The binder covered a largely helical surface of an acyl-CoA dehydrogenase family protein from Bradyrhizobium sp. ISRA463, where small and hydrophobic side chains lay between charged patches. All structures and binding effects described here were computed, and however plausible, none was measured.

Target sequence: MDEIARIGAEGAGFKGAQNALNATRFANAAATLGIAQRCYDMMVEYAKGRVLFGGALSDKQAIQSMIVDSWIEIQQNRLMMYTCAEKHDRGEETRVGASMTKLTCTEMVGRVIDRAIQIHGGAGCTYESPLAHWYDTQRMSRIWVGPSEVLKYRVLARHLLTSTGI

Starting sequence of the 89-residue binder: SNPEKNSVRALVTLLVRDSSATDDEEQLRLTRRYERKLFEKLVEAIEETDDPELREELIAEGDESAIFIAAREGDPEAYRRYRRRIRRR

Modelled complex:
Amino acid sequence: MDEIARIGAEGAGFKGAQNALNATRFANAAATLGIAQRCYDMMVEYAKGRVLFGGALSDKQAIQSMIVDSWIEIQQNRLMMYTCAEKHDRGEETRVGASMTKLTCTEMVGRVIDRAIQIHGGAGCTYESPLAHWYDTQRMSRIWVGPSEVLKYRVLARHLLTSTGI
Amino acid sequence: SNPEKNSVRALVTLLVRDSSATDDEEQLRLTRRYERKLFEKLVEAIEETDDPELREELIAEGDESAIFIAAREGDPEAYRRYRRRIRRR
């Protein structure tokens, strides 16, 4: 039941509180990526299965655009997350990589959920759908613990402009 | 020591898989618990950091988070408890 939280907390090999925080930020990003992937799969399944006057929903250009944009953004974030995680495992980068990954994944999952709700229409807005619950919970991840503005302006911009050059 | 026990890459691989498969009620419960864990780890990092500049950056994150938690949970003392806990430096 609590495996995701335990894995982050029980990453006992992450010595020191700073390393534990960074590992937890990667874990948060990974959880949001998994939710985004699930929403993407739901978008595709619904769009292919929904037939209206004029053909399947998946034939509509606006729907295709949302699906393609979501897929691309998920792939971009997946690659960046794994790259940063591998650097962390090699001891090369910790706080910057963890903060960047958390920032971009939590912003991306918001866009993917929003598109998934739009594609599902009224069905996506009910409590019988996980989309409404994920919209609420994942929206808070951009505010709570490492708010997007703090990560962007106080962590990343400060690092880039005051400690090392690009 | 054991690289596999310390692997963030392995951790995120597992979490991506599990988060995409978890049902919505369990995911909601995990999200709430995970949020508390993140804040706990942030506070622990503040408590253990000796670098004054890094500590100040972490406190900025902690202040924003504690204010949000106090407001969301209707607990005005949450911010004060947090500030008391980190005052040791």
């Amino acid at each position: 039941m609590d495996e995701i939280a335990r894995i982050g907390a029980e990453g006992a090999g992450f010595k020191g509180a700073q390393n534990a925080l960074n590992a937890t930020r990667f874990a948060n990003a990974a959880a949001t990526l998994g939710i985004a992937q699930r929403c993407y799969d739901m978008m595709v399944e619904y769009a292919k299965g929904r037939v209206l006057f004029g053909g399947a929903l998946s034939d509509k250009q606006a729907i295709q655009s949302m699906i393609v944009d979501s897929w691309i953004e998920i792939q971009q974030n997946r690659l960046m997350m794994y790259t940063c995680a591998e650097k962390h495992d090699r001891g090369e980068e910790t706080r910057v990589g963890a903060s960047m990954t958390k920032l971009t994944c939590t912003e991306m999952v918001g866009r993917v959920i929003d598109r998934a709700i739009q594609i599902h229409g009224g069905a996506g807005c009910t409590y019988e759908s996980p989309l409404a619950h994920w919209y609420d919970t994942q929206r808070m991840s951009r505010i709570w613990v490492g708010p997007s503005e703090v990560l962007k302006y106080r962590v990343l911009a400060r690092h880039l402009l005051t400690s090392t050059g690009i | 020591s054991n690289p596999e026990k310390n692997s963030v890459r392995a951790l995120v691989t597992l979490l991506v898989r599990d988060s995409s498969a978890t049902d919505d009620e369990e995911q909601l419960r995990l999200t709430r618990r995970y949020e508390r864990k993140l804040f706990e780890k942030l506070v622990e990092a503040i408590e253990e950091t000796d670098d004054p500049e890094l500590r100040e950056e972490l406190i900025a994150e902690g202040d924003e988070s504690a204010i949000f938690i106090a407001a969301r949970e209707g607990d005005p003392e949450a911010y004060r408890r947090y500030r008391r806990r980190i005052r040791r430096r």

In the starting model, binder helix 1 laid V8, V12, L15 and V16 against a target patch that included F26, A27, A30 and M81. Helix 2 crossed target A17 and T24, and helix 3 formed salt bridges with target R25, R95 and R158. Every mutation was made in the binder, and each mutant was compared with the parent sequence, meaning the best design up to that point.

L15→M left computed binding about the same. In helix 1, methionine kept the leucine's packing on target A27 and A30 but lost target I4, while binder E61 gained a contact with target G146. The alanine patch seemed to accept either hydrophobic side chain, and the parent sequence was kept.

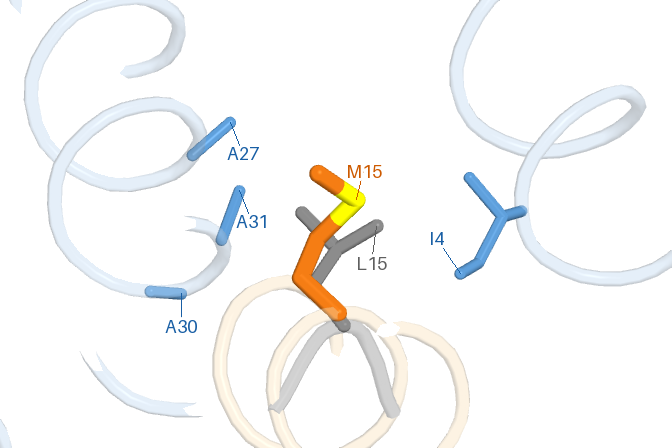
L15→M beside target I4, A27, A30 and A31, with the old side chain in gray, the new one in orange and target residues in blue. Here and below, any dashes link polar atoms that lie close in one sampled model; only those that persist from model to model count as bonds in the text.

D18→I + L58→D ranked far worse and was discarded. D18 in helix 1 had only grazed target I4, whereas L58 in helix 3 had packed on target L21. The mutant could not be placed reliably, so its contacts were unknown. Putting a carboxylate against a leucine was a plausible cost, but neither mutation was tested alone.

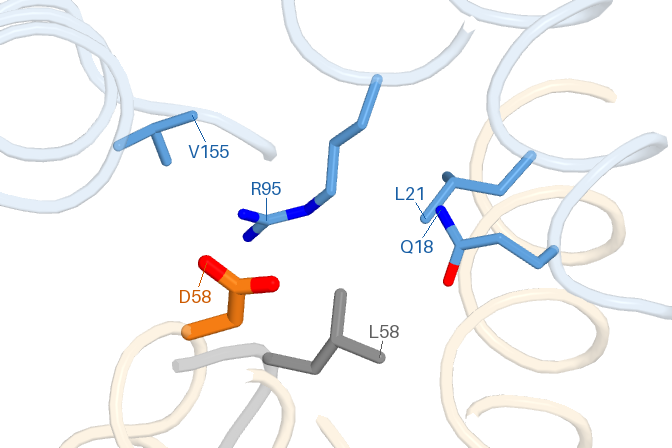
L58→D with target Q18, L21, R95 and V155, the mutant laid onto the parent's pose.

S19→A had an essentially neutral predicted effect and was not retained. Alanine packed on target A31 and G34 just as serine had, suggesting that the hydroxyl contributed little at this helix 1 position.

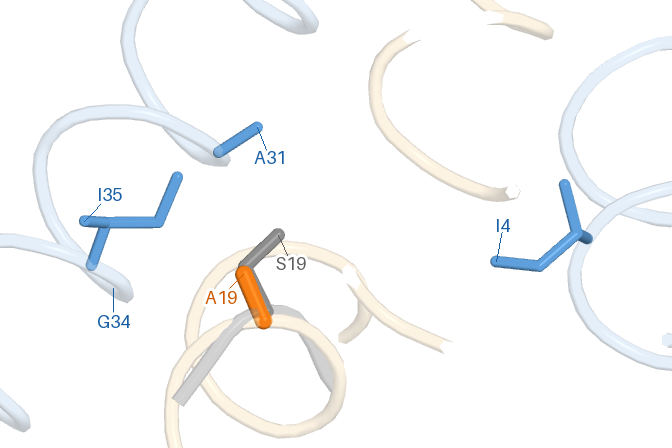
S19→A with target I4, A31, G34 and I35.

F68→Q outperformed the parent sequence in silico and replaced it. The helix 3 phenylalanine had packed on target M140, I143 and W144, while glutamine only brushed target S141. The binder shifted, however: its E56 and E61 formed salt bridges with target R154 and K102, respectively, and its E57 packed on target R25. Removing the ring may have let this acidic helix settle against the target's basic residues.

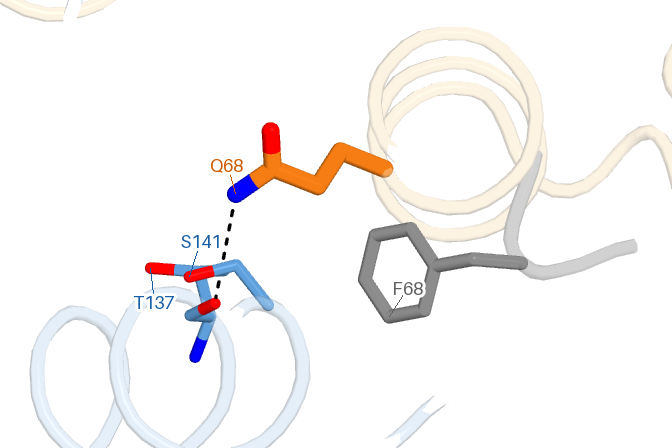
F68→Q with target T137 and S141, the old binder laid onto the new pose.

With R9→K, the ranking hardly moved. Lysine reproduced the arginine's contacts in helix 1, packing on target Y82 and E86, forming a salt bridge with E86 and keeping the backbone hydrogen bond to target D89. Either long, positive side chain apparently served. New contacts from binder T22 to target R38 and binder Q27 to target W134 brought no evident advantage, and arginine stayed.

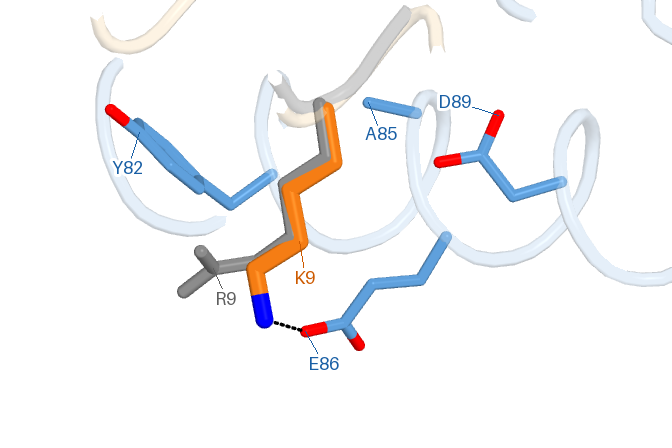
R9→K with target Y82, A85, E86 and D89.

L38→Y made the modelled interaction much weaker and was rejected. The helix 2 leucine had lightly touched target T24 and A27. Tyrosine packed on target L21, T24 and V145 and hydrogen-bonded to the backbone of target G146, but the pose shifted, and binder E57 lost its packing on target L21 and R25 along with its salt bridge to R25. The larger ring probably won its own contacts at the expense of more valuable ones on helix 3.

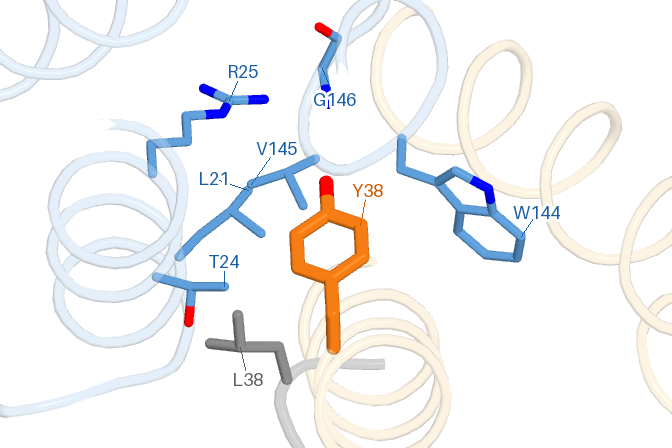
L38→Y with target L21, T24, R25, W144, V145 and G146, the old binder laid onto the new pose.

S19→R raised computed binding and was carried forward. Arginine kept the contacts with target A31 and G34 and also reached target I35. Elsewhere, binder S20 packed on target Q37, binder L38 packed on target A23, and binder K37 hydrogen-bonded to the backbone of target G8. No salt bridge appeared at position 19, so the benefit may have come from arginine's long aliphatic stem covering surface that neither serine nor alanine reached.

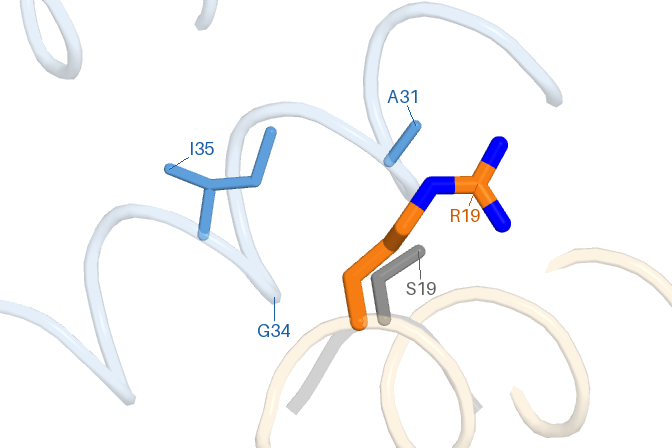
S19→R with target A31, G34 and I35.

S1→W + P3→E ranked about level with the parent sequence, which was kept. Neither serine nor tryptophan at the N-terminus held a steady contact, and position 3 merely exchanged a glancing contact with target R6 for one with target F14. Binder D63 gained packing on target W144, and binder K37 lost its hydrogen bond to target G8. The terminal loop appeared to contribute little at these positions.

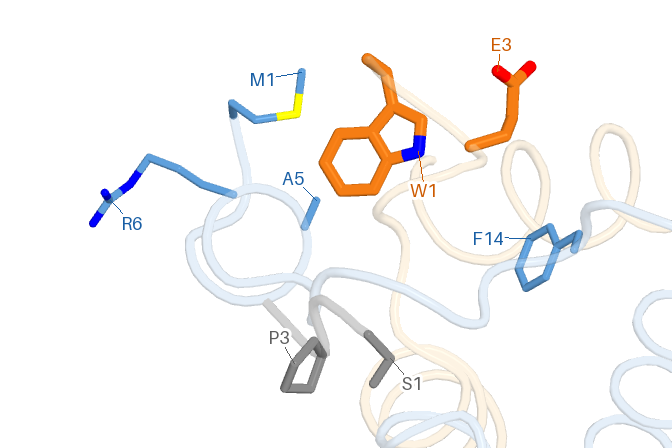
S1→W + P3→E with target M1, A5, R6 and F14, the old binder laid onto the new pose.

For T13→D + A21→G the predicted effect was positive, and both mutations entered the parent sequence. In helix 1, aspartate preserved the threonine's hydrogen bond to target Y82 and also packed against that residue. Loop position 21 only skimmed target R38, before and after. A carboxylate is a good acceptor for a tyrosine hydroxyl, and glycine can ease a turn, but the gain could not be assigned to either mutation.

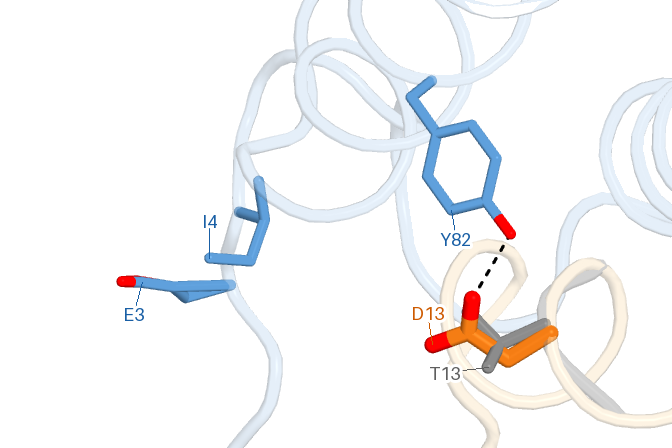
T13→D with target E3, I4 and Y82.

R19→A underperformed in silico, so arginine was retained. Alanine still packed on target A31 and G34 but fell short of target I35, and binder S20 lost target Q37. A new hydrogen bond from binder Q68 to target S141 did not compensate. This supported the inference that reach mattered at position 19.

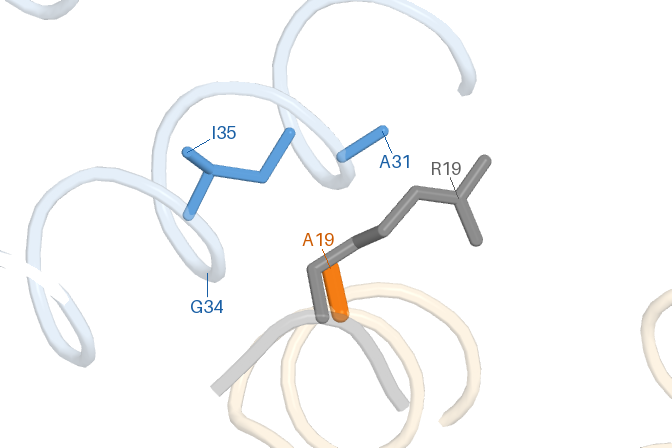
R19→A with target A31, G34 and I35.

K5→P + L15→M produced no appreciable change in computed binding and was not adopted. Loop position 5 had no lasting contact as lysine or proline. Methionine again packed on target A27 and A30 as leucine did, and binder L11 gained a contact with A27. The result agreed with that of L15→M alone.

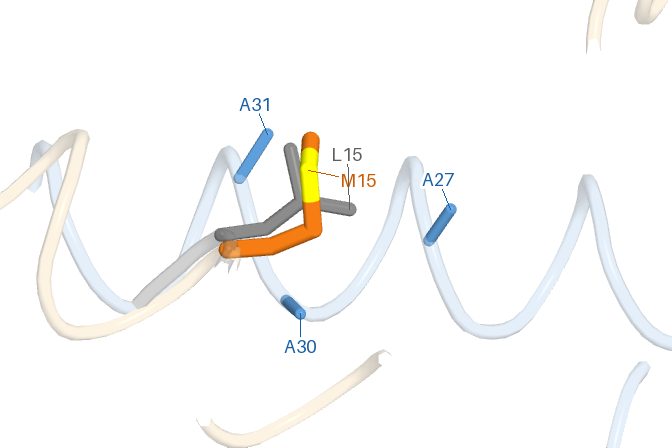
L15→M, from the mutant also carrying K5→P, with target A27, A30 and A31.

R9→A sent computed binding sharply down and was discarded. Alanine kept the backbone hydrogen bond to target D89 and packed on target A85, but the salt bridge to target E86 and the packing on target Y82 and E86 disappeared, and the pose shifted. Since lysine had been tolerated, this site probably required length and positive charge more than arginine itself.

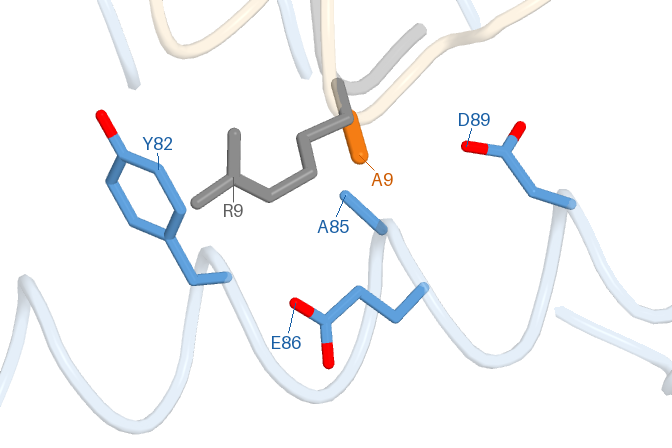
R9→A with target Y82, A85, E86 and D89.

The predicted effect of E57→Y was strongly negative, and the parent sequence stood. The helix 3 glutamate had packed on target L21 and R25 and formed salt bridges with target R25 and R95. Tyrosine instead packed on target F14 and hydrogen-bonded to target Q18. In the shifted pose, binder Y34 picked up target A5, I7 and A23, but binder R19 lost target A31 and binder S20 lost target G34 and Q37. The acid had likely anchored the whole binder, a role that a neutral ring could not fill.

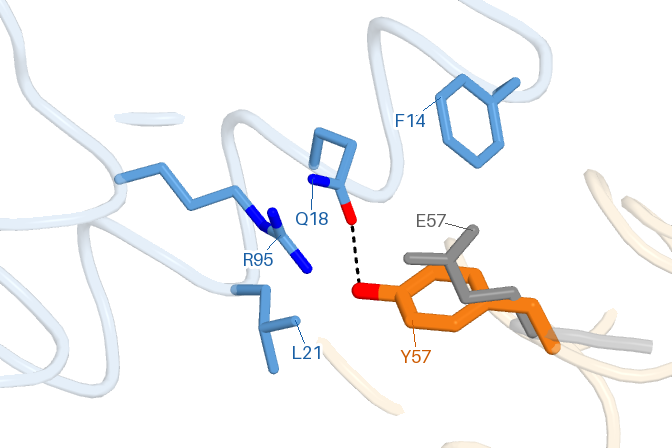
E57→Y with target F14, Q18, L21 and R95, the old binder laid onto the new pose.

S7→N + R19→A ranked worse and was dropped. The loop serine had hydrogen-bonded to target D89, which asparagine only grazed. As before, position 19 lost target I35 and binder S20 lost target Q37. Because R19→A alone had also ranked worse, no separate cost of S7→N could be established.

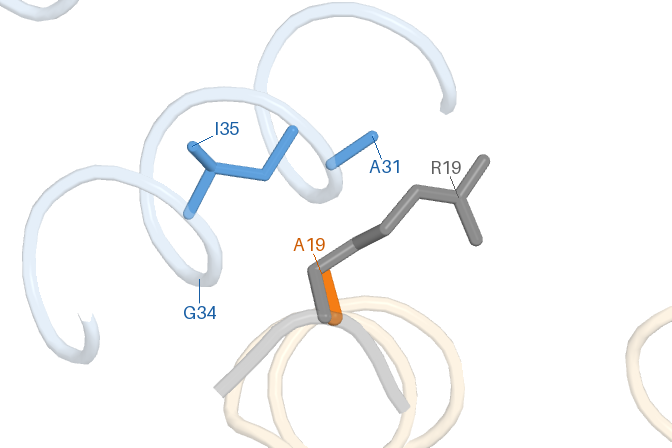
R19→A, from the mutant also carrying S7→N, with target A31, G34 and I35.

Under N6→D + R19→A, the modelled interaction weakened, and neither mutation was kept. Loop position 6 made only marginal contact with target D89 as either residue. Adjacent acids can repel, but the repeated loss of the contacts with target I35 and Q37 suggested that R19→A was enough to account for the result.

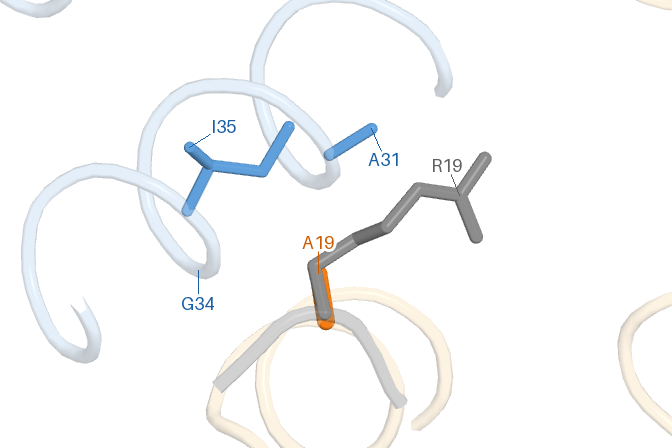
R19→A, from the mutant also carrying N6→D, with target A31, G34 and I35.

A60→S performed much like the parent sequence in silico and was not taken up. The helix 3 alanine had scarcely contacted target P147, and serine added a hydrogen bond to the backbone of target V145. That bond may have done little more than replace ones to water.

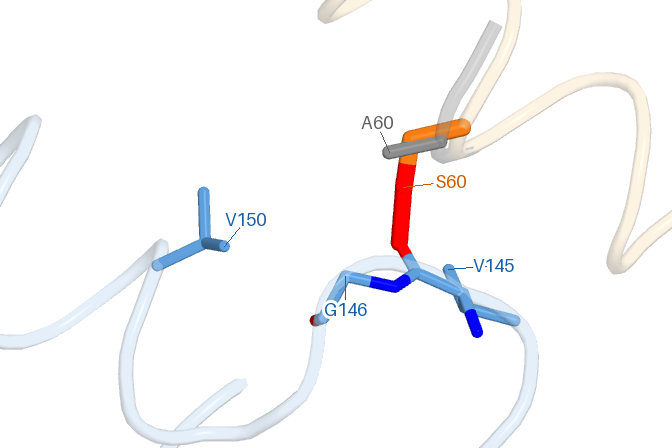
A60→S with target V145, G146 and V150.

The best design overall carried T13→D + S19→R + A21→G + F68→Q. It ranked far better than the starting design, and its interface was predicted with confidence.

Final sequence: SNPEKNSVRALVDLLVRDRSGTDDEEQLRLTRRYERKLFEKLVEAIEETDDPELREELIAEGDESAIQIAAREGDPEAYRRYRRRIRRR

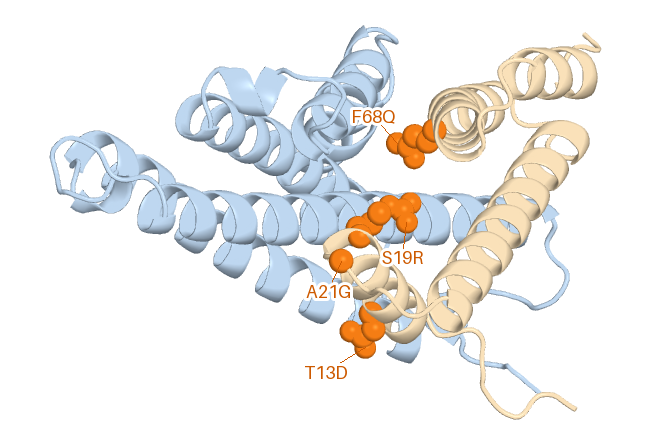
The final complex, with the target in pale blue, the binder in pale orange and side chains that differ from the start as orange spheres.

On binder helix 1, the predictions favored a long, positive side chain at position 9 against target Y82 and E86, and arginine over serine or alanine at position 19, reaching target I35. Between them, hydrophobic V8, V12 and V16, which were never varied, and leucine or methionine at position 15 covered the patch around target F26, A27 and A30. Position 13 offered target Y82 a hydrogen-bond partner, with aspartate favored in combination with glycine at position 21.

On binder helix 3, the predictions favored an acidic face, with glutamate at position 57 pairing with target R25 and R95. Binder E53, E56, E61 and E64, also never varied, met target R158, R154, R25 and K102, while binder L58 packed on target L21. The changes to avoid were shortening position 9 or 19 to alanine, placing an aromatic ring at position 38, 57 or 68 and, less certainly, putting an acid at position 58. Added local contacts were of little predicted value when they came with the loss of the salt bridges along helix 3.